# Exploring a nanobody interface with an ArsR-type domain

The target was an HTH arsR-type domain-containing protein from the Terrabacteria group.

Target sequence: MEVEPGVAAAAELFKILGSEPRLTLLRFIRTAPSTVGTIADATGMSQPLVSQHLRTLRQAGLVAATRSGKEMTYRLSDDHVAHVIDDAIAHTQEPRTAASAHPPQTTTEHHRTKDTP

Starting nanobody (VHH): QVQLQESGGGLVQAGSSLRLACAATGSSLEINVMGWYRQAPGKQRGMVAIITRSGKEHYADSVKGRFTISRDNAKNTVYLQMNSLKPEDTATYYCHAVIRSEGRGYYSLNFYWGQGTQVTVSS

Backbone model:
């Protein structure tokens, strides 16, 4: 049955996040809350596909929609999920070997441009 | 390998206009979204406006009707026309670009930021 309430909820969250299209949508929406059309243009997904995934994310409580004029603007409900996604991406892009020279001269306050360590 | 260079900031009086520009450089660029964000001291960085390659625009409520974003896809340059400036618009303005990665999972997005340009609006 249920052993630890937080673990079961986290497992369900990871099932929802285990979708490359949904991860892409969440990353974009975090920086740019916007409409289905803008999200579709940014990601290269069709509008029906974007709408389908947004419904799943909304039903899971991960995004919220608000009306702005004639259209709905989608945004993250919770910043914690964004950090989980960022950490997962960073982890998968870490080099396996430690011998790597790197001059990480980048702009001053930023998202990392490619999740480089 | 994308670099963003902002220009056009400065000190102006309330009610004035300014035009920001940001040029993106790098090989074989297809920039899906360009935009402007701003951060005032003690506040979080927030979206001002974004524009897609097809020309869809999205604005923060606080600037609607006063600011206009545009882009020149041939020059990979985004502009922000800022009219009827208010002291509340004082901030560092950052250029932003979103590019889809090819050949790496089809849905990967890469986010790029400029170094920022200061806009100061005095009363």

The site spanned target helix residues from E20 to T31, the loop from A32 to T35, and the helix and turn from G37 to M45, with a few neighbors. Residues are numbered sequentially along each chain, not by an antibody scheme.

All structures and binding effects here were computed, not measured, and may be mistaken. Every mutation was made on the nanobody, starting from the best design so far, called the template.

## Round 1

I50D+N110L+Y112N changed CDR2's I50, which grazed target F28, A32 and T38, and two CDR3 residues without steady contacts. The predicted effect was strongly negative. No reliable pose emerged. Burying a charge at position 50 may have been costly, though the mutations were not tested separately.

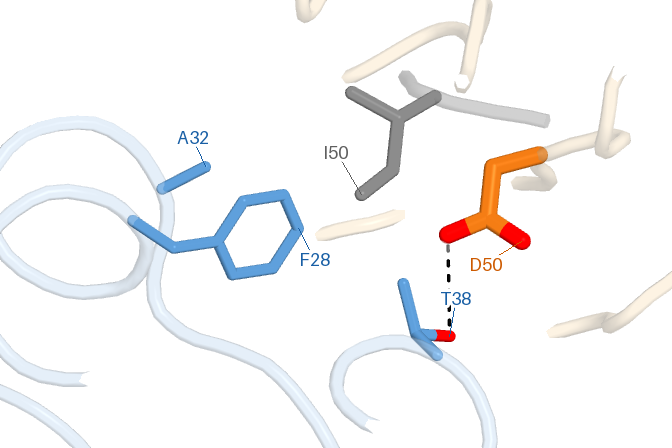
I50D near target F28, A32 and T38, with the old side chain gray, the new one orange and target residues blue. Only one of the repeated predictions is pictured each time, with dashes for its possible hydrogen bonds; the discussion ignores those that don't recur across predictions.

## Round 2

In N32D+V98W+F111W, CDR1's N32 had touched target A42, while CDR3's V98 lay against target F28 and F111 against target R27 and T31. The predicted effect was sharply negative. The pose shifted, D32 lost steady contact, and both tryptophans met target F28. Two large rings may have crowded that patch.

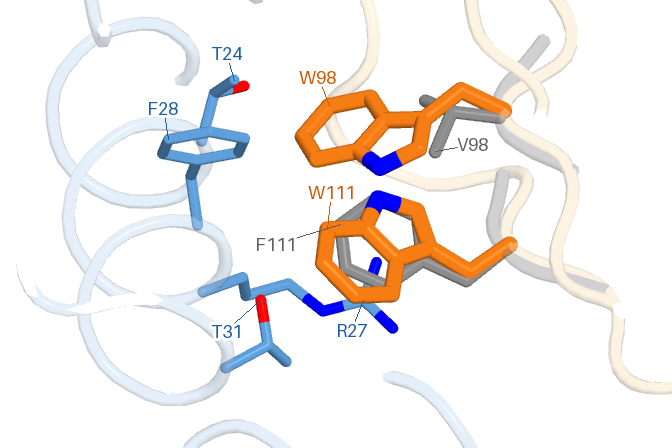
F111W and V98W near target T24, R27, F28 and T31, with the old binder overlaid on the new pose.

## Round 3

R100Y replaced a CDR3 arginine resting on target G44. This single mutation had a large negative predicted effect, leaving no dependable pose. Arginine's flexibility or charge may suit this helix end, where exposed backbone carbonyls favor positive groups.

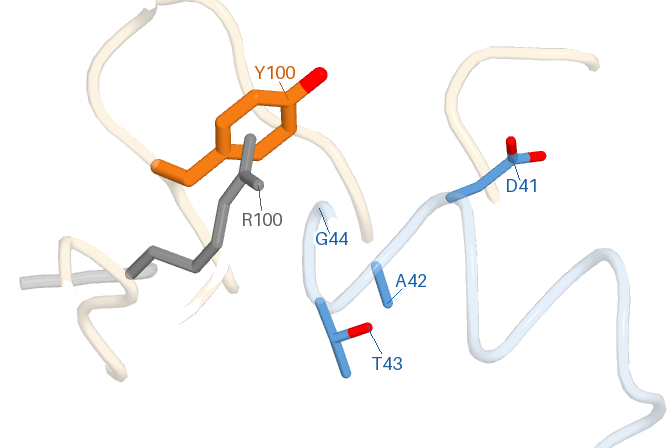
R100Y beside target D41, A42, T43 and G44.

## Round 4

R100H+G105Y+L109S altered three CDR3 residues. R100 touched target G44, G105 had no steady partner, and L109 nestled against target T24, F28 and T43 while its backbone hydrogen-bonded to target R27. The predicted effect was again strongly negative, and the complex could not be modelled confidently. Losing either the arginine or leucine's hydrophobic packing could explain it.

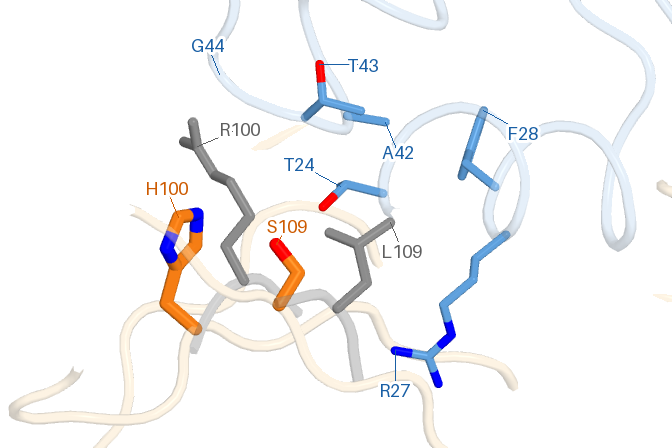
L109S and R100H near target T24, R27, F28, T43 and G44.

## Round 5

Y107S+Y112H changed Y107, which lay against target E20, P21 and M45, and the noncontacting Y112. The predicted effect was neutral, so the template stayed. S107 hydrogen-bonded to target E20 and, through its backbone, to T24, perhaps offsetting the lost ring. H112 found no steady partner.

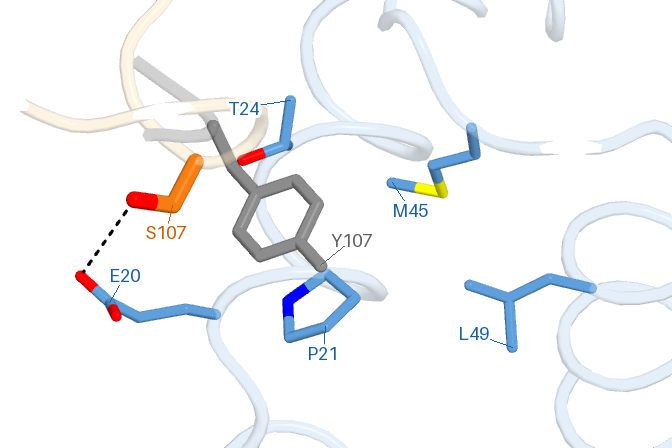
Y107S among target E20, P21, T24, M45 and L49.

## Round 6

Y107F removed only the hydroxyl from that same tyrosine beside target E20, P21 and M45. Predicted binding hardly moved, and the mutation was not kept. F107 still touched target E20 and P21 and made a backbone hydrogen bond to T24, suggesting that the hydroxyl was dispensable.

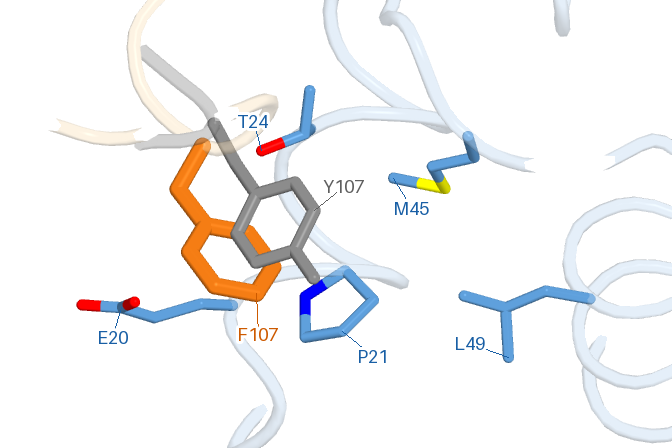
Y107F among target E20, P21, T24, M45 and L49.

## Round 7

H58Y+F111L changed CDR2's H58, which touched target S34 and hydrogen-bonded to the P33 backbone, and F111, which rested on target R27 and T31. A large negative predicted effect followed, with no trustworthy pose. Tyrosine may have fitted the target loop poorly, or leucine may have been a poor substitute for a ring.

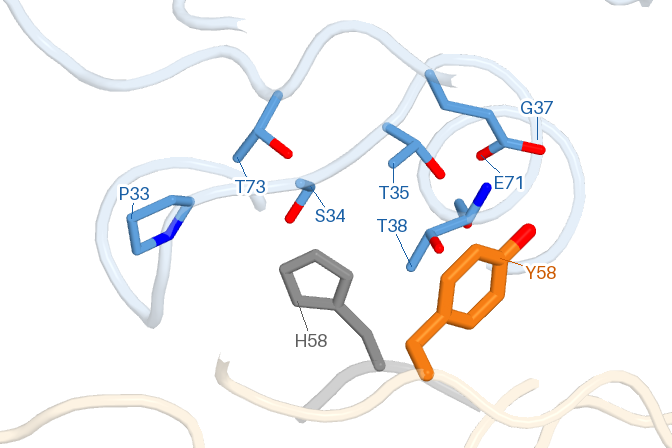
H58Y beside target P33, S34, T35 and T38.

## Round 8

K56R+F111Y paired two conservative mutations. CDR2's K56 touched target G37 and formed a salt bridge with D41, while F111 lay on target R27 and T31. The predicted effect was positive, and this became the template. R56 kept both contacts and added packing against target D41, whereas Y111 kept R27 but lost T31. Arginine's broader head or tyrosine's hydroxyl might have helped, but neither was isolated.

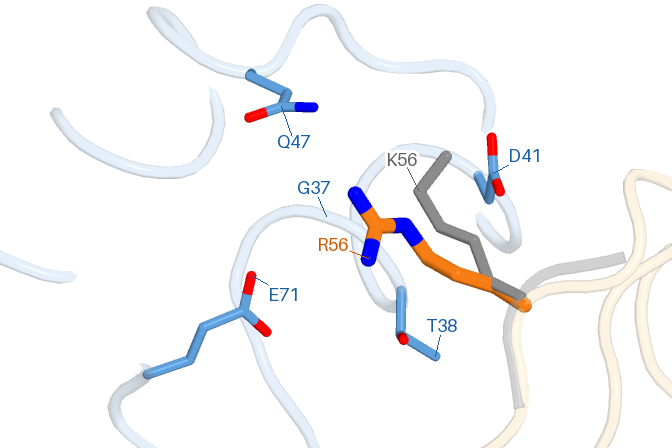
K56R near target G37, T38 and D41.

## Round 9

T52N+H58L+R100H replaced T52, a CDR2 hydrogen-bond partner of target D41; H58, which met target P33, S34 and T73; and R100, now only brushing target T43 and G44. The predicted effect was heavily negative. No confident pose remained, as with both earlier variants lacking R100, although disturbing two polar CDR2 contacts could also have mattered.

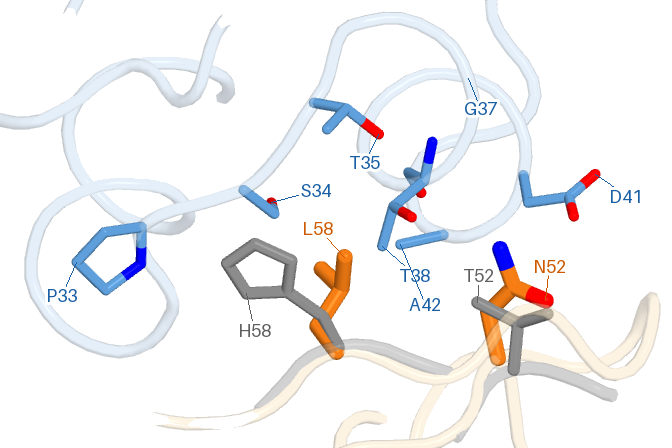
H58L and T52N near target P33, S34, T38 and D41, with the variant overlaid on the earlier pose.

## Round 10

S54Y replaced a CDR2 serine hydrogen-bonded to target D41. The predicted effect was negligible, and the template was unchanged. Y54 leaned against that aspartate instead, so packing may have compensated for the missing bond.

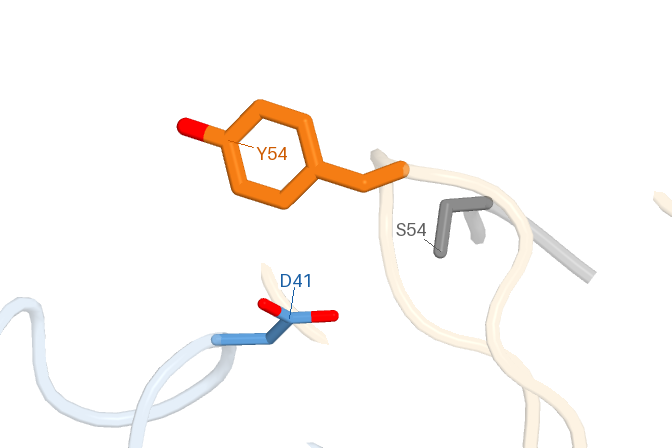
S54Y beside target D41.

## Round 11

H58E put an acid in place of the histidine that bonded to the target P33 backbone and touched S34 and T73. The predicted effect was positive, making this the new template. E58 hydrogen-bonded to the backbone and side chain of target T35 and to T38, while packing against S34 and T38. A carboxylate accepts several hydrogen bonds, which probably suited these clustered donors. CDR3 contacts also rearranged, with Y107 leaving target E20 and P21 for G44.

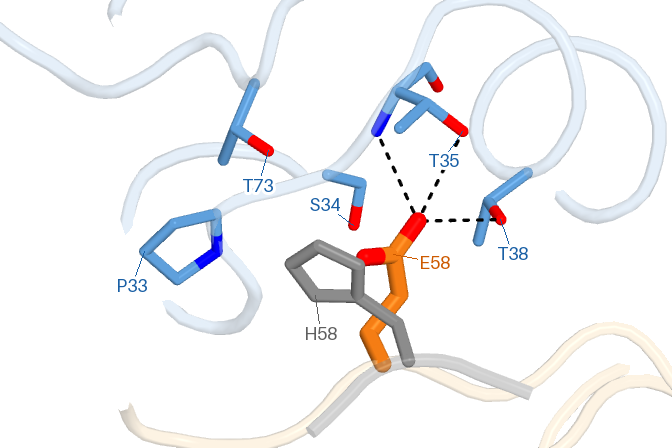
H58E among target P33, S34, T35, T38 and T73.

## Round 12

S54D+L109V+Y111P changed S54, bonded to target D41; L109, against target T24, F28 and T43; and Y111, now touching target R27 and hydrogen-bonding to the F28 backbone. The predicted effect was strongly negative. In a shifted pose, D54 and P111 had no steady contacts, V109 retained only target T43, and framework Y37 lost target T31. Repulsion between D54 and target D41, reduced packing and proline's backbone constraint were all plausible causes.

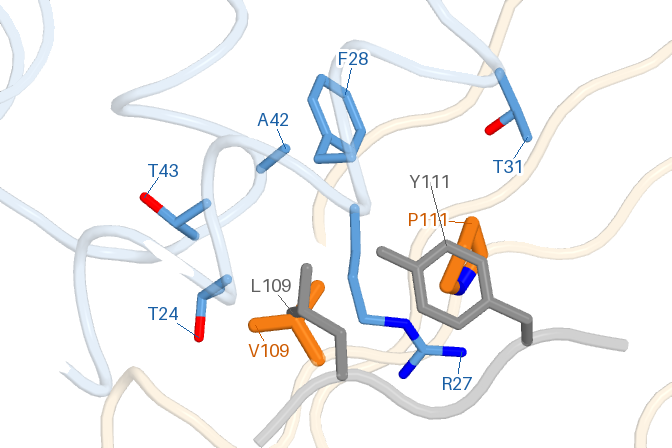
L109V and Y111P near target T24, R27, F28, T31 and T43.

## Round 13

R56K restored lysine where arginine touched target G37 and T38 and formed a salt bridge with D41. The predicted effect was essentially nil, so R56 stayed. K56 lay against target G37 and D41 without the salt bridge. This hinted that F111Y mattered more in round 8, although the template had since changed.

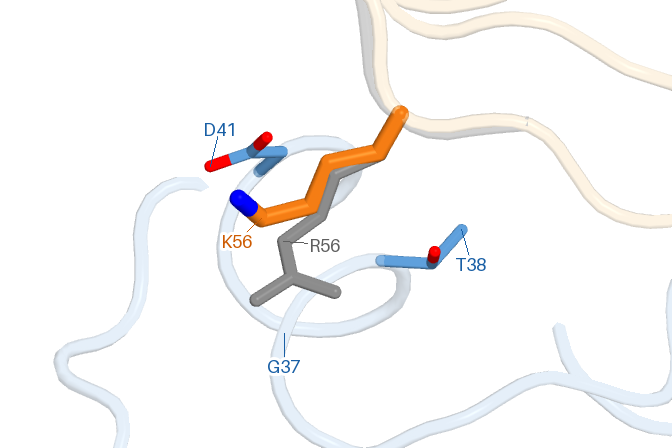
R56K near target G37, T38 and D41, with the old binder overlaid on the new pose.

## Round 14

I50Y+E58H enlarged I50, which skimmed target F28, A32, S34 and T38, and removed the glutamate bonded to target T35 and T38. The predicted effect was markedly negative. Y50 gained hydrogen bonds to target S34 and the P33 backbone, but H58 bonded only to target T38. The new contacts apparently could not replace glutamate's network, and tyrosine's bulk may have added strain.

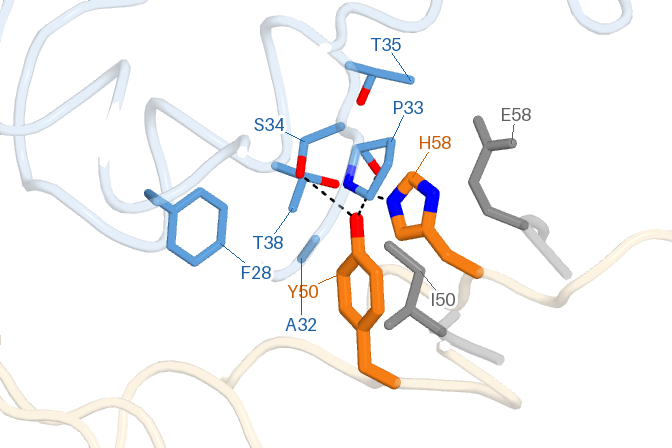
E58H and I50Y near target A32, P33, S34, T35 and T38.

## Round 15

T52Q+Y106N+L109N placed amides at T52, bonded to target D41; CDR3's Y106, against target E20 and P21; and L109, against target T24, F28 and T43. The predicted effect was severely negative, without a reliable pose. Making position 109 polar was a likely contributor, though lengthening residue 52 could also have hurt.

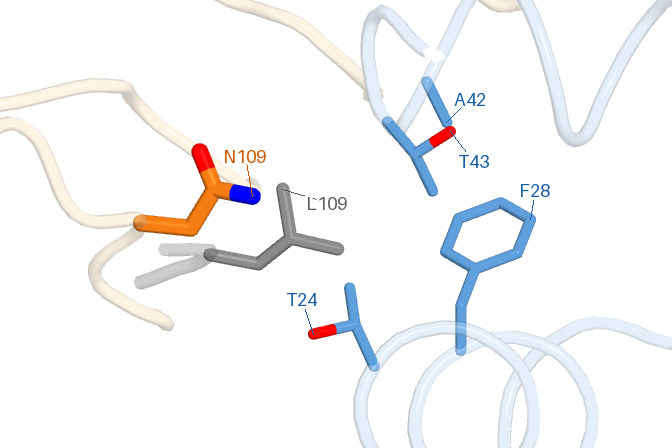
L109N near target T24, F28, A42 and T43, with the variant overlaid on the earlier pose.

## Round 16

N32S+Y106S+S108A shrank three side chains. N32 had grazed target D41 and A42, Y106 lay on target E20 and P21, and S108 had no steady partner. The predicted effect was positive, and all three were kept. S32 hydrogen-bonded to the target A42 backbone, S106 bonded to target E20, and A108 lightly touched target E20 and T24. Y107 gained target P21 and L49, while Y111 lost target R27. Smaller residues may have let the loops settle closer, but their individual contributions were unresolved.

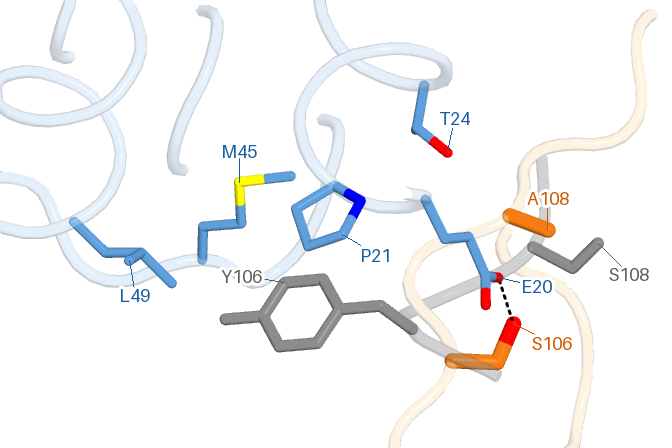
Y106S and S108A near target E20, P21, T24, M45 and L49.

## The best design

The round 16 design was best overall, carrying N32S+K56R+H58E+Y106S+S108A+F111Y. Its predicted binding was far better than the start's, and its interface was modelled confidently.

Final sequence: QVQLQESGGGLVQAGSSLRLACAATGSSLEISVMGWYRQAPGKQRGMVAIITRSGREEYADSVKGRFTISRDNAKNTVYLQMNSLKPEDTATYYCHAVIRSEGRGSYALNYYWGQGTQVTVSS

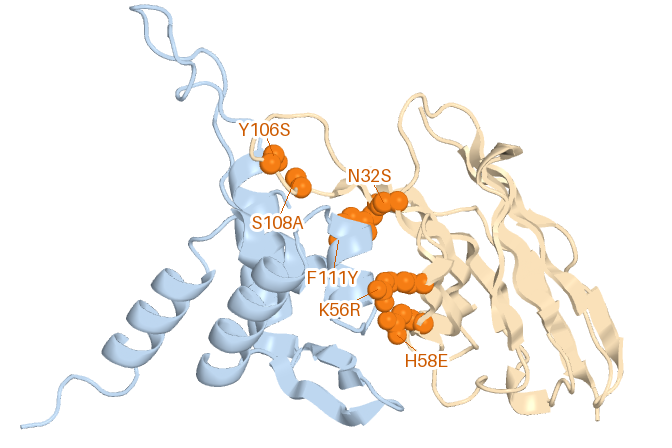
The final complex, with the target pale blue, the binder pale orange and side chains that differ from the start as orange spheres.

## What this target wants

The predictions favor hydrophobic cover around target F28, supplied by binder V33 and L109, with an aromatic residue nearby at 111. Framework Y37 and M47 extend that surface to target T31 and A32, though neither was mutated.

They also favor matched polar partners: binder E58 for target T35 and T38, T52 and a basic residue at 56 around target D41, and R100 at the backbone of target D41 and A42. Serines at binder positions 32 and 106 suit target A42 and E20, while positions 54 and 107 tolerate some variety.

The clearest change to avoid is losing binder R100, since every replacement had a large negative predicted effect. On evidence from combined mutations only, the predictions also disfavor shrinking L109 or making it polar, replacing I50 or T52, crowding target F28 with tryptophans, and placing an acid at 54 beside target D41.